Side-chain replacements in a nanobody against a bacterial DUF503 protein

The starting design was a 116-residue nanobody whose three CDR loops lay across a helix and the neighboring strands of its target, a bacterial DUF503 domain-containing protein. All structures and binding effects described here were computed rather than measured, and may be mistaken.

Target sequence: MLLYLELKIFIRSSHSLKDKRQVVHSIKDRLKSRYNLSVSELNSDNKWQTATLGIAYVGQDGKDMERMKRNIEENIYLNGNAEILSVKEEIL

Starting nanobody: QVQLVESGGGLVQPGGRLRLSCAASGFISRFSPAQWYRQSPGTERELVAAIGRNGRFTDYGDSVKGRFTISRDNAKTTVYLEMNSLKPEDTATYYCSAYRHLTQYWGRGTQVTVSS

Computed backbone of the complex, before any changes:
Amino acid sequence: MLLYLELKIFIRSSHSLKDKRQVVHSIKDRLKSRYNLSVSELNSDNKWQTATLGIAYVGQDGKDMERMKRNIEENIYLNGNAEILSVKEEIL
Amino acid sequence: QVQLVESGGGLVQPGGRLRLSCAASGFISRFSPAQWYRQSPGTERELVAAIGRNGRFTDYGDSVKGRFTISRDNAKTTVYLEMNSLKPEDTATYYCSAYRHLTQYWGRGTQVTVSS
């Protein structure tokens, strides 16, 4: 089963575009290093210090998908410098 | 079990005001992100306003910016939408939405009708 997520996130402590990019890259790197998943930044809209992450995960069943969603959420909030604004989910 | 219950809808004249409430119960947590959406018959559901889990970040649809205000009271696990300067085009069913572990939950909706 394939879990696809689009996460819109806000970067709380960004004082520059460089700061935002650094936080986004750190989140992406941490997710990819800890879990067997793909992560890409989907848009270049830098308005409102926001970014959209596309995340793909191949899981065994619905319980595995729910566990991975909890892990992703925890990792995004880990350092307190990012906030989840919205989520789109597809199961394929 | 997660439940979102909207209230405060009704019939109002153009230029009027309403305050919508969305009370959350169950595991949705007073710290989850929340949104208001609206939908008229024959249209797609439209994002109206969004608020971050701690209430510091807000965002609005272009058609309501400056007229609507989203807020939250996390002690009461409630999200609000203050609607001012209402127009007939604001007529819709308004839905509250929030997340638990990246899963989106929806209320049943409350009707807002703006009619002269």
């Amino acid at each position: 089963m394939l879990l696809y997520l689009e996460l819109k996130i806000f970067i709380r402590s960004s004082h520059s575009l460089k700061d935002k990019r650094q936080v986004v890259h750190s989140i992406k790197d941490r997710l990819k290093s800890r879990y067997n998943l793909s992560v890409s930044e989907l848009n270049s809209d830098n308005k409102w210090q926001t970014a959209t992450l596309g995340i793909a995960y191949v899981g065994q069943d619905g319980k595995d998908m729910e566990r991975m969603k909890r892990n992703i959420e925890e990792n995004i909030y880990l350092n307190g410098n990012a906030e989840i604004l919205s989520v789109k989910e597809e199961i394929l | 079990q997660v439940q979102l219950v909207e209230s405060g809808g009704g019939l109002v004249q153009p230029g009027g005001r309403l305050r919508l409430s969305c009370a959350a119960s169950g595991f949705i947590s007073r710290f989850s992100p929340a949104q208001w959406y609206r939908q008229s018959p024959g249209t797609e559901r439209e994002l109206v306003a969004a608020i971050g889990r701690n209430g510091r970040f807000t965002d609005y649809g272009d058609s309501v910016k400056g007229r609507f205000t989203i807020s939250r009271d996390n002690a009461k696990t409630t999200v609000y939408l203050e609607m001012n300067s209402l127009k007939p085009e604001d007529t819709a069913t308004y839905y509250c939405s929030a997340y638990r572990h990246l899963t989106q939950y929806w209320g049943r909706g409350t009707q807002v009708t703006v009619s002269s």

Residues are numbered sequentially along each chain, not by an antibody scheme. In CDR1, P33 rested on target I84 and L85, and Q35 hydrogen-bonded to the L85 backbone. In CDR2, R53 leaned on target Y77, the backbones of R53 and N54 bonded to target E83, and F57 covered target F10 and L85. In CDR3, Y99 lay along target S86 and V87, H101 and T103 met the target helix, and L102 sat among target K69, I72, E73 and V87. This design was the first reference, the best design so far, from which mutants were made and against which they were judged.

The mutant S32G/P33A/H101D underperformed in silico. In CDR1, position 32 had no lasting contact either way, while A33 kept target L85 but lost I84. In CDR3, D101 still lay against target R70 but brought a negative charge close to target E73. Repulsion and lost packing may both have contributed, despite a new salt bridge from binder R30 to that glutamate.

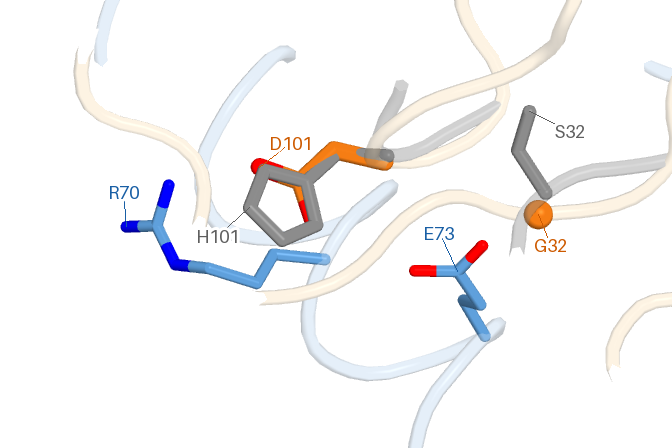
H101D and S32G are shown with target R70 and E73, with old side chains gray, new ones orange and target residues blue. These views use one predicted model apiece and draw its polar contacts as dashes; only those that persist from model to model count as bonds in the text.

R53M/H101Q/L102H was predicted to bind far more weakly. The mutant could not be placed reliably on the target, so its contacts were unknown. The replacements removed the CDR2 arginine beside target Y77 and the CDR3 histidine bonded to target E73, and put a polar ring where leucine had nestled between helix and strand. Their effects could not be separated.

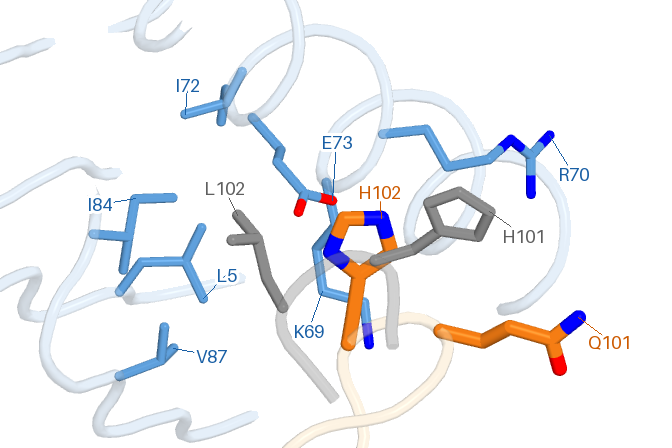
L102H and H101Q are shown with target K69, R70, I72, E73 and V87.

R53W/N54Q/F57I, all in CDR2, was computed to be strongly unfavorable. No dependable binding arrangement emerged. The original residues had met target Y77, E83, F10 and L85, so reshaping all three side chains may have spoiled the fit of the whole loop.

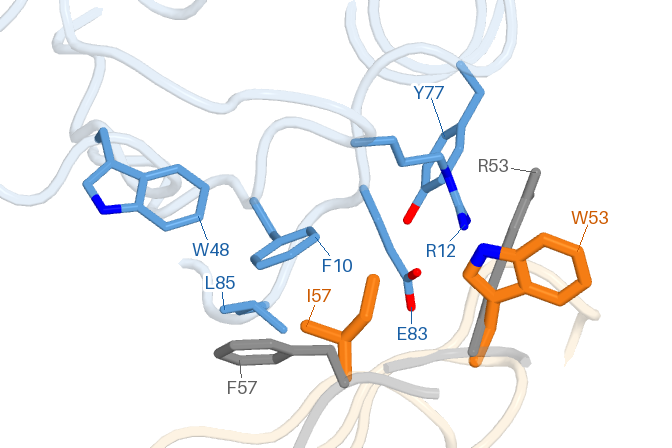
F57I and R53W appear beside target F10, Y77, E83 and L85.

G52I/H101R/T103V underperformed by a wide margin in silico. In CDR2, I52 added packing on target F10, E83 and L85, and in CDR3, R101 stayed against target R70. However, valine lacked the hydroxyl through which T103 had bonded to target K69, and binder L102 lost target V87. Extra packing in one loop did not ensure a better prediction overall.

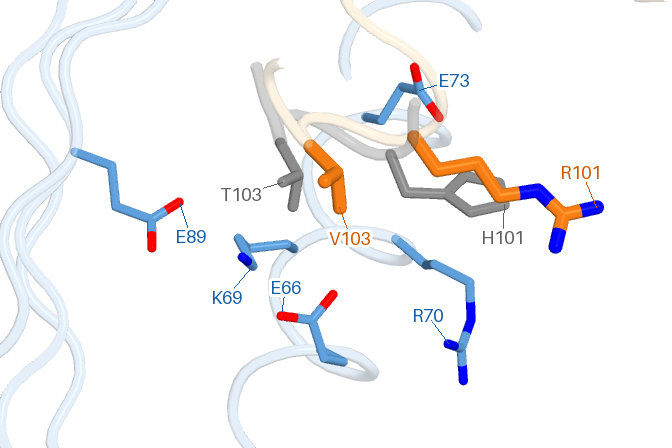
H101R and T103V are drawn with target E66, K69, R70 and E73.

The single CDR3 replacement L102F was predicted to bind much more weakly. Leucine had fitted against target I72, V87, K69 and E73, whereas the mutant had no well-defined placement. Phenylalanine is also hydrophobic, so the likely difficulty was the size and flat shape of its ring.

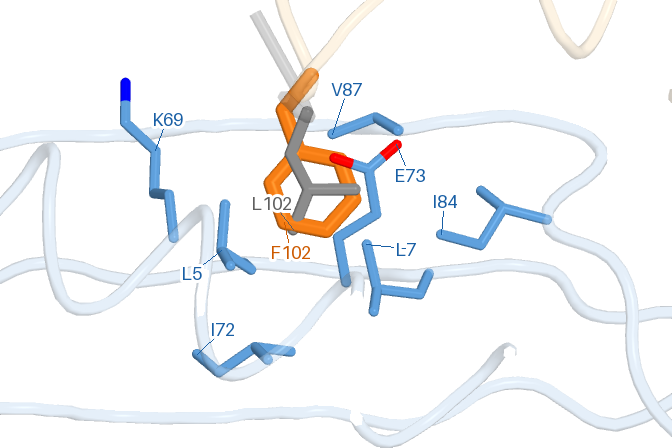
L102F is shown among target L5, L7, K69, I72, E73 and V87.

L102A, at the same position, was computed to be highly unfavorable. Its position on the target was likewise uncertain. A lone methyl group probably could not span the space between target I72 and V87. Together, the two single replacements suggested a site that selected for size and shape as well as hydrophobicity.

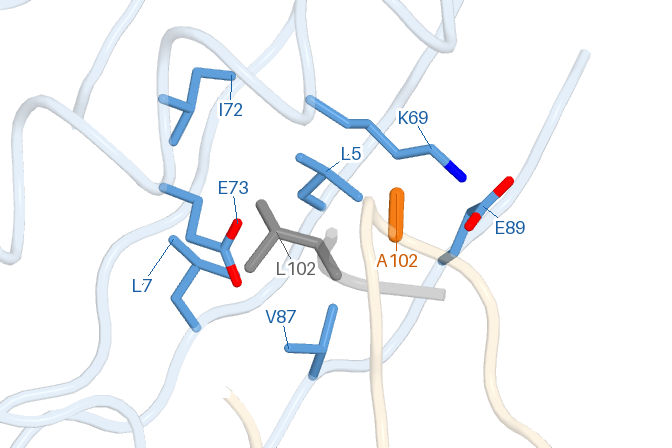
L102A is overlaid on the reference pose, near target K69, I72, E73 and V87.

G52T, in CDR2, outperformed the starting design in silico and became the reference. Glycine had only grazed target E83, whereas threonine packed against both E83 and L85. The backbone hydrogen bond from binder R53 to target E83 was lost, but filling space beside the strand with a small side chain apparently outweighed that cost.

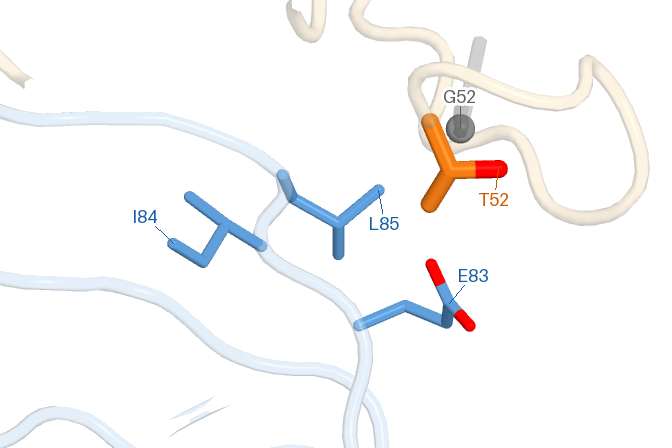
G52T is shown beside target E83, I84 and L85.

A34S, in CDR1, left predicted binding essentially unchanged and was not kept. Alanine had merely brushed target L85, and serine found no consistent partner. Neighboring binder P33 lost its packing on L85 without an evident penalty.

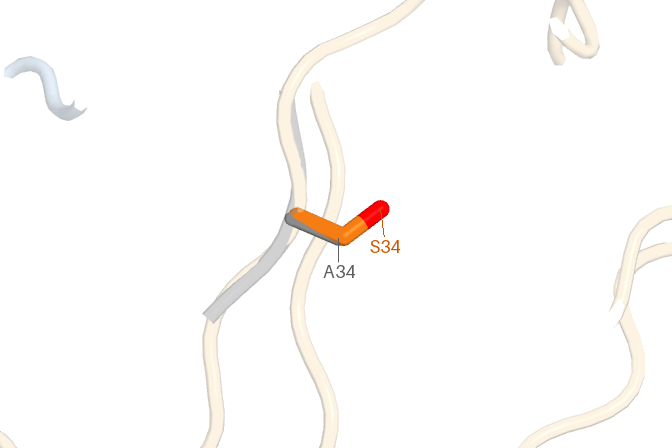
A34S is shown alone, with no target residue near enough to draw.

With P33Y, also in CDR1, the nanobody was predicted to bind far more weakly. The compact proline had sat against target I84 and L85, and the mutant yielded no trustworthy complex. Tyrosine may have been too bulky there, or the loop may have missed proline's backbone constraint.

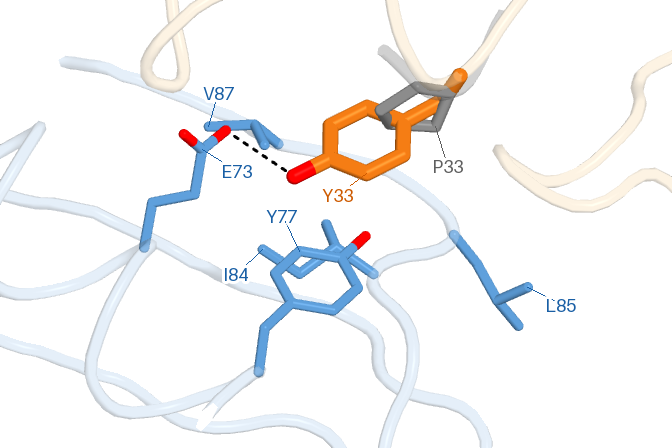
P33Y appears with target E73, Y77, I84, L85 and V87.

I51Q/Y99R/L102T heavily underperformed in silico. Its contacts could not be assigned with confidence. In the reference, I51 of CDR2 had scarcely reached target L85, but Y99 and L102 of CDR3 had both covered target V87, with L102 also reaching L7 and I72. All three replacements added polarity. Losing the leucine was a plausible cause, given its earlier sensitivity, though not an isolated one.

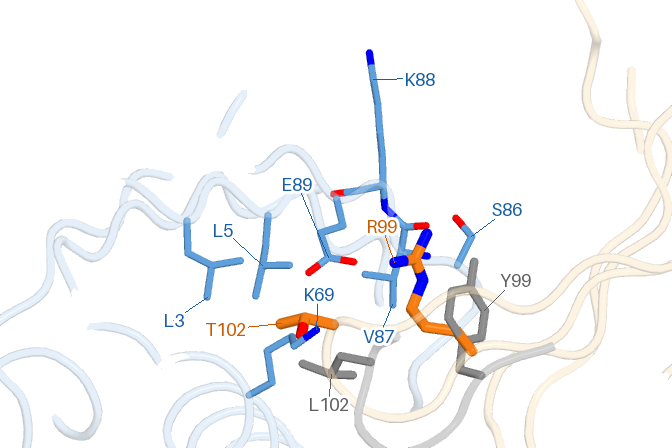
L102T and Y99R are overlaid on the reference pose, near target K69, S86, V87 and E89.

F57N/Y99L/H101Y was predicted to bind far more tightly and became the reference, with G52T retained. In CDR2, N57 kept target F10 but gave up R12 and E83. In CDR3, L99 preserved the packing on target S86 and V87 without tyrosine's hydrogen bond to the V87 backbone. Y101 lay on target R70, as histidine had, and bonded to target E73 through its backbone instead of its side chain.

Elsewhere, binder D59 gained packing on target L85 as P33 lost it, and binder L102 gained a backbone bond to target E73 while losing V87. CDR3 may have settled more comfortably against the helix, but this mutant alone could not show which replacement mattered.

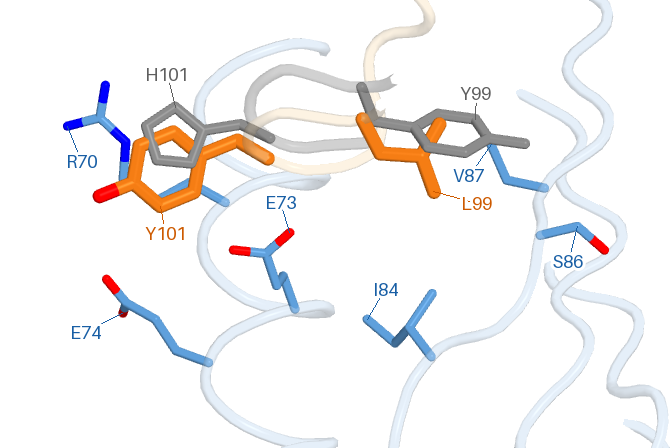
H101Y and Y99L are shown with target R70, E73, S86 and V87.

R53S/D59G/Y101M was computed to be very unfavorable. In CDR2, S53 hydrogen-bonded to target E83 but lacked arginine's salt bridge to it and its packing on target Y77. G59 lost aspartate's salt bridge to target K8 and its contact with L85. In CDR3, M101 left target R70 and hardly reached E73. The nanobody shifted, making some new contacts but drawing its L102 away from target I72. Losing both charge pairs and the ring may have loosened its seating.

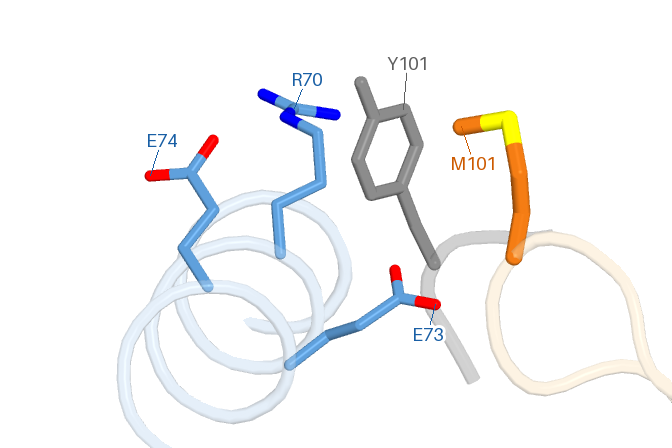
Y101M is drawn beside target R70, E73 and E74.

A34F made no appreciable difference in silico, so the reference stood. Like alanine, the much larger phenylalanine only skimmed target L85. With serine also neutral, this CDR1 side chain probably pointed away from the interface.

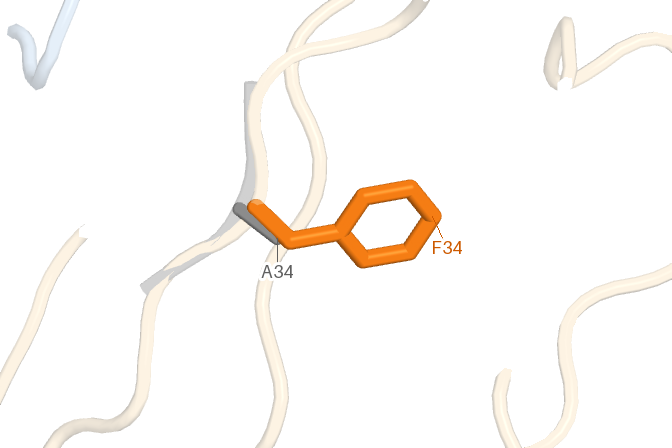
A34F is shown without target residues, as none lay close enough.

For A50V/T52K/R53M, in CDR2, the prediction was much weaker binding. No reliable placement was found. A50 and T52 had both pressed on target L85, where larger side chains may have caused crowding, and methionine could not reproduce the salt bridge from R53 to target E83. Any of these could have contributed.

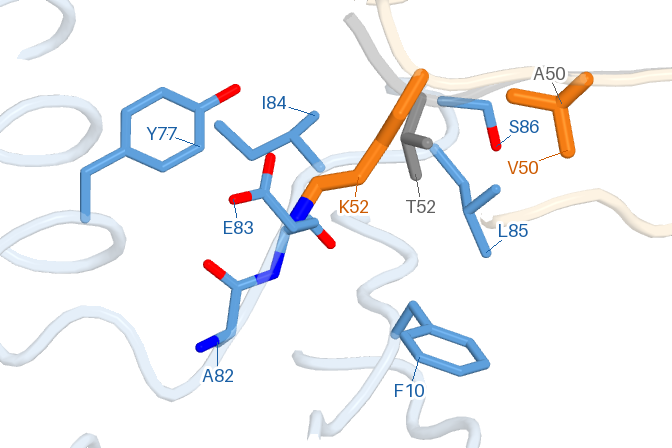
T52K and A50V are overlaid on the reference pose, near target F10, E83 and L85.

T52G/N57F/Y101H was computed to be about level with the reference and was not adopted. G52 lost threonine's packing, F57 regained target R12 and E83, and H101 again bonded to target E73 through its side chain. Binder L102 lost its backbone bond to E73 but picked up target L7 and I84.

These three reversions left Y99L as the only difference from the starting design. That replacement therefore appeared sufficient for most of the predicted gain, perhaps because leucine fitted the target strand better than tyrosine, although the contacts did not make the reason clear.

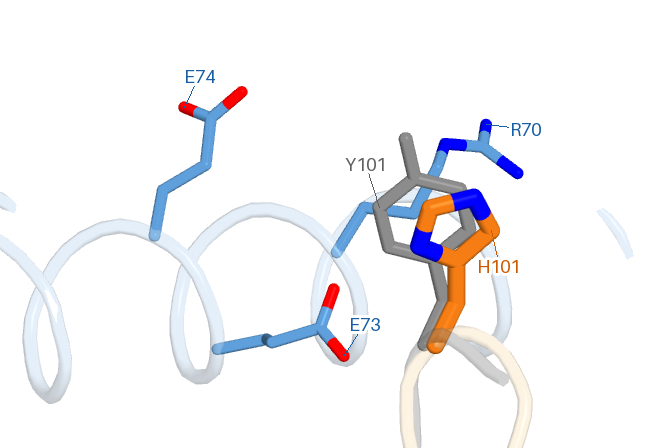
Y101H appears next to target R70, E73 and E74.

Q35K/T52K/Y101E underperformed severely in silico. The complex was too uncertain to interpret. Charges had replaced three neutral contact residues: Q35 of CDR1, bonded to the target L85 backbone, T52 of CDR2, against target E83 and L85, and Y101 of CDR3, on target R70. Burying the lysines may have been costly, and E101 may have been repelled by target E73.

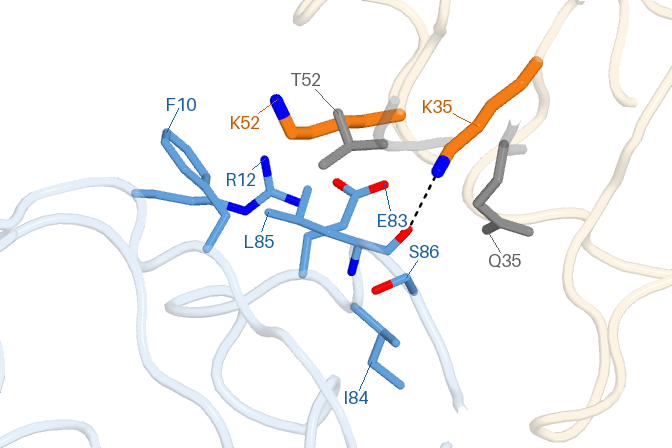
T52K and Q35K are shown with target F10, E83, L85 and S86.

The best design overall carried G52T/F57N/Y99L/H101Y. It had a confidently modelled interface and was predicted to bind far more tightly than the starting nanobody.

Final nanobody: QVQLVESGGGLVQPGGRLRLSCAASGFISRFSPAQWYRQSPGTERELVAAITRNGRNTDYGDSVKGRFTISRDNAKTTVYLEMNSLKPEDTATYYCSALRYLTQYWGRGTQVTVSS

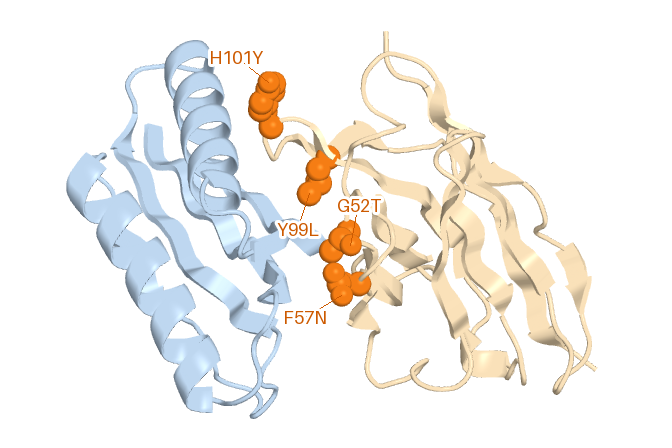
The whole final complex is shown with the target pale blue, the binder pale orange and the side chains that differ from the start as orange spheres.

The predictions favored a binder that held both the target strand from E83 to V87 and the helix around K69 to E73. The clearest preferences were in CDR3, for leucine at 99 against target S86 and V87, and leucine at 102 against target I72. Binder position 101 accepted histidine or tyrosine on target R70, and the T103 hydroxyl bonded to target E66 and K69. In CDR1, the best designs kept compact P33 and the bond from Q35 to the target backbone. In CDR2, threonine at 52 helped initially but appeared dispensable later, and 57 accepted phenylalanine or asparagine. Binder R53 and D59 paired with target E83 and K8, though neither was tested alone.

The predictions argued against phenylalanine or alanine at binder position 102 and tyrosine at 33, and found nothing to gain from the replacements at 34. Less directly, through combined replacements, they discouraged an acidic residue at 101, lysine at 35 or 52, and removal of the CDR2 salt bridges.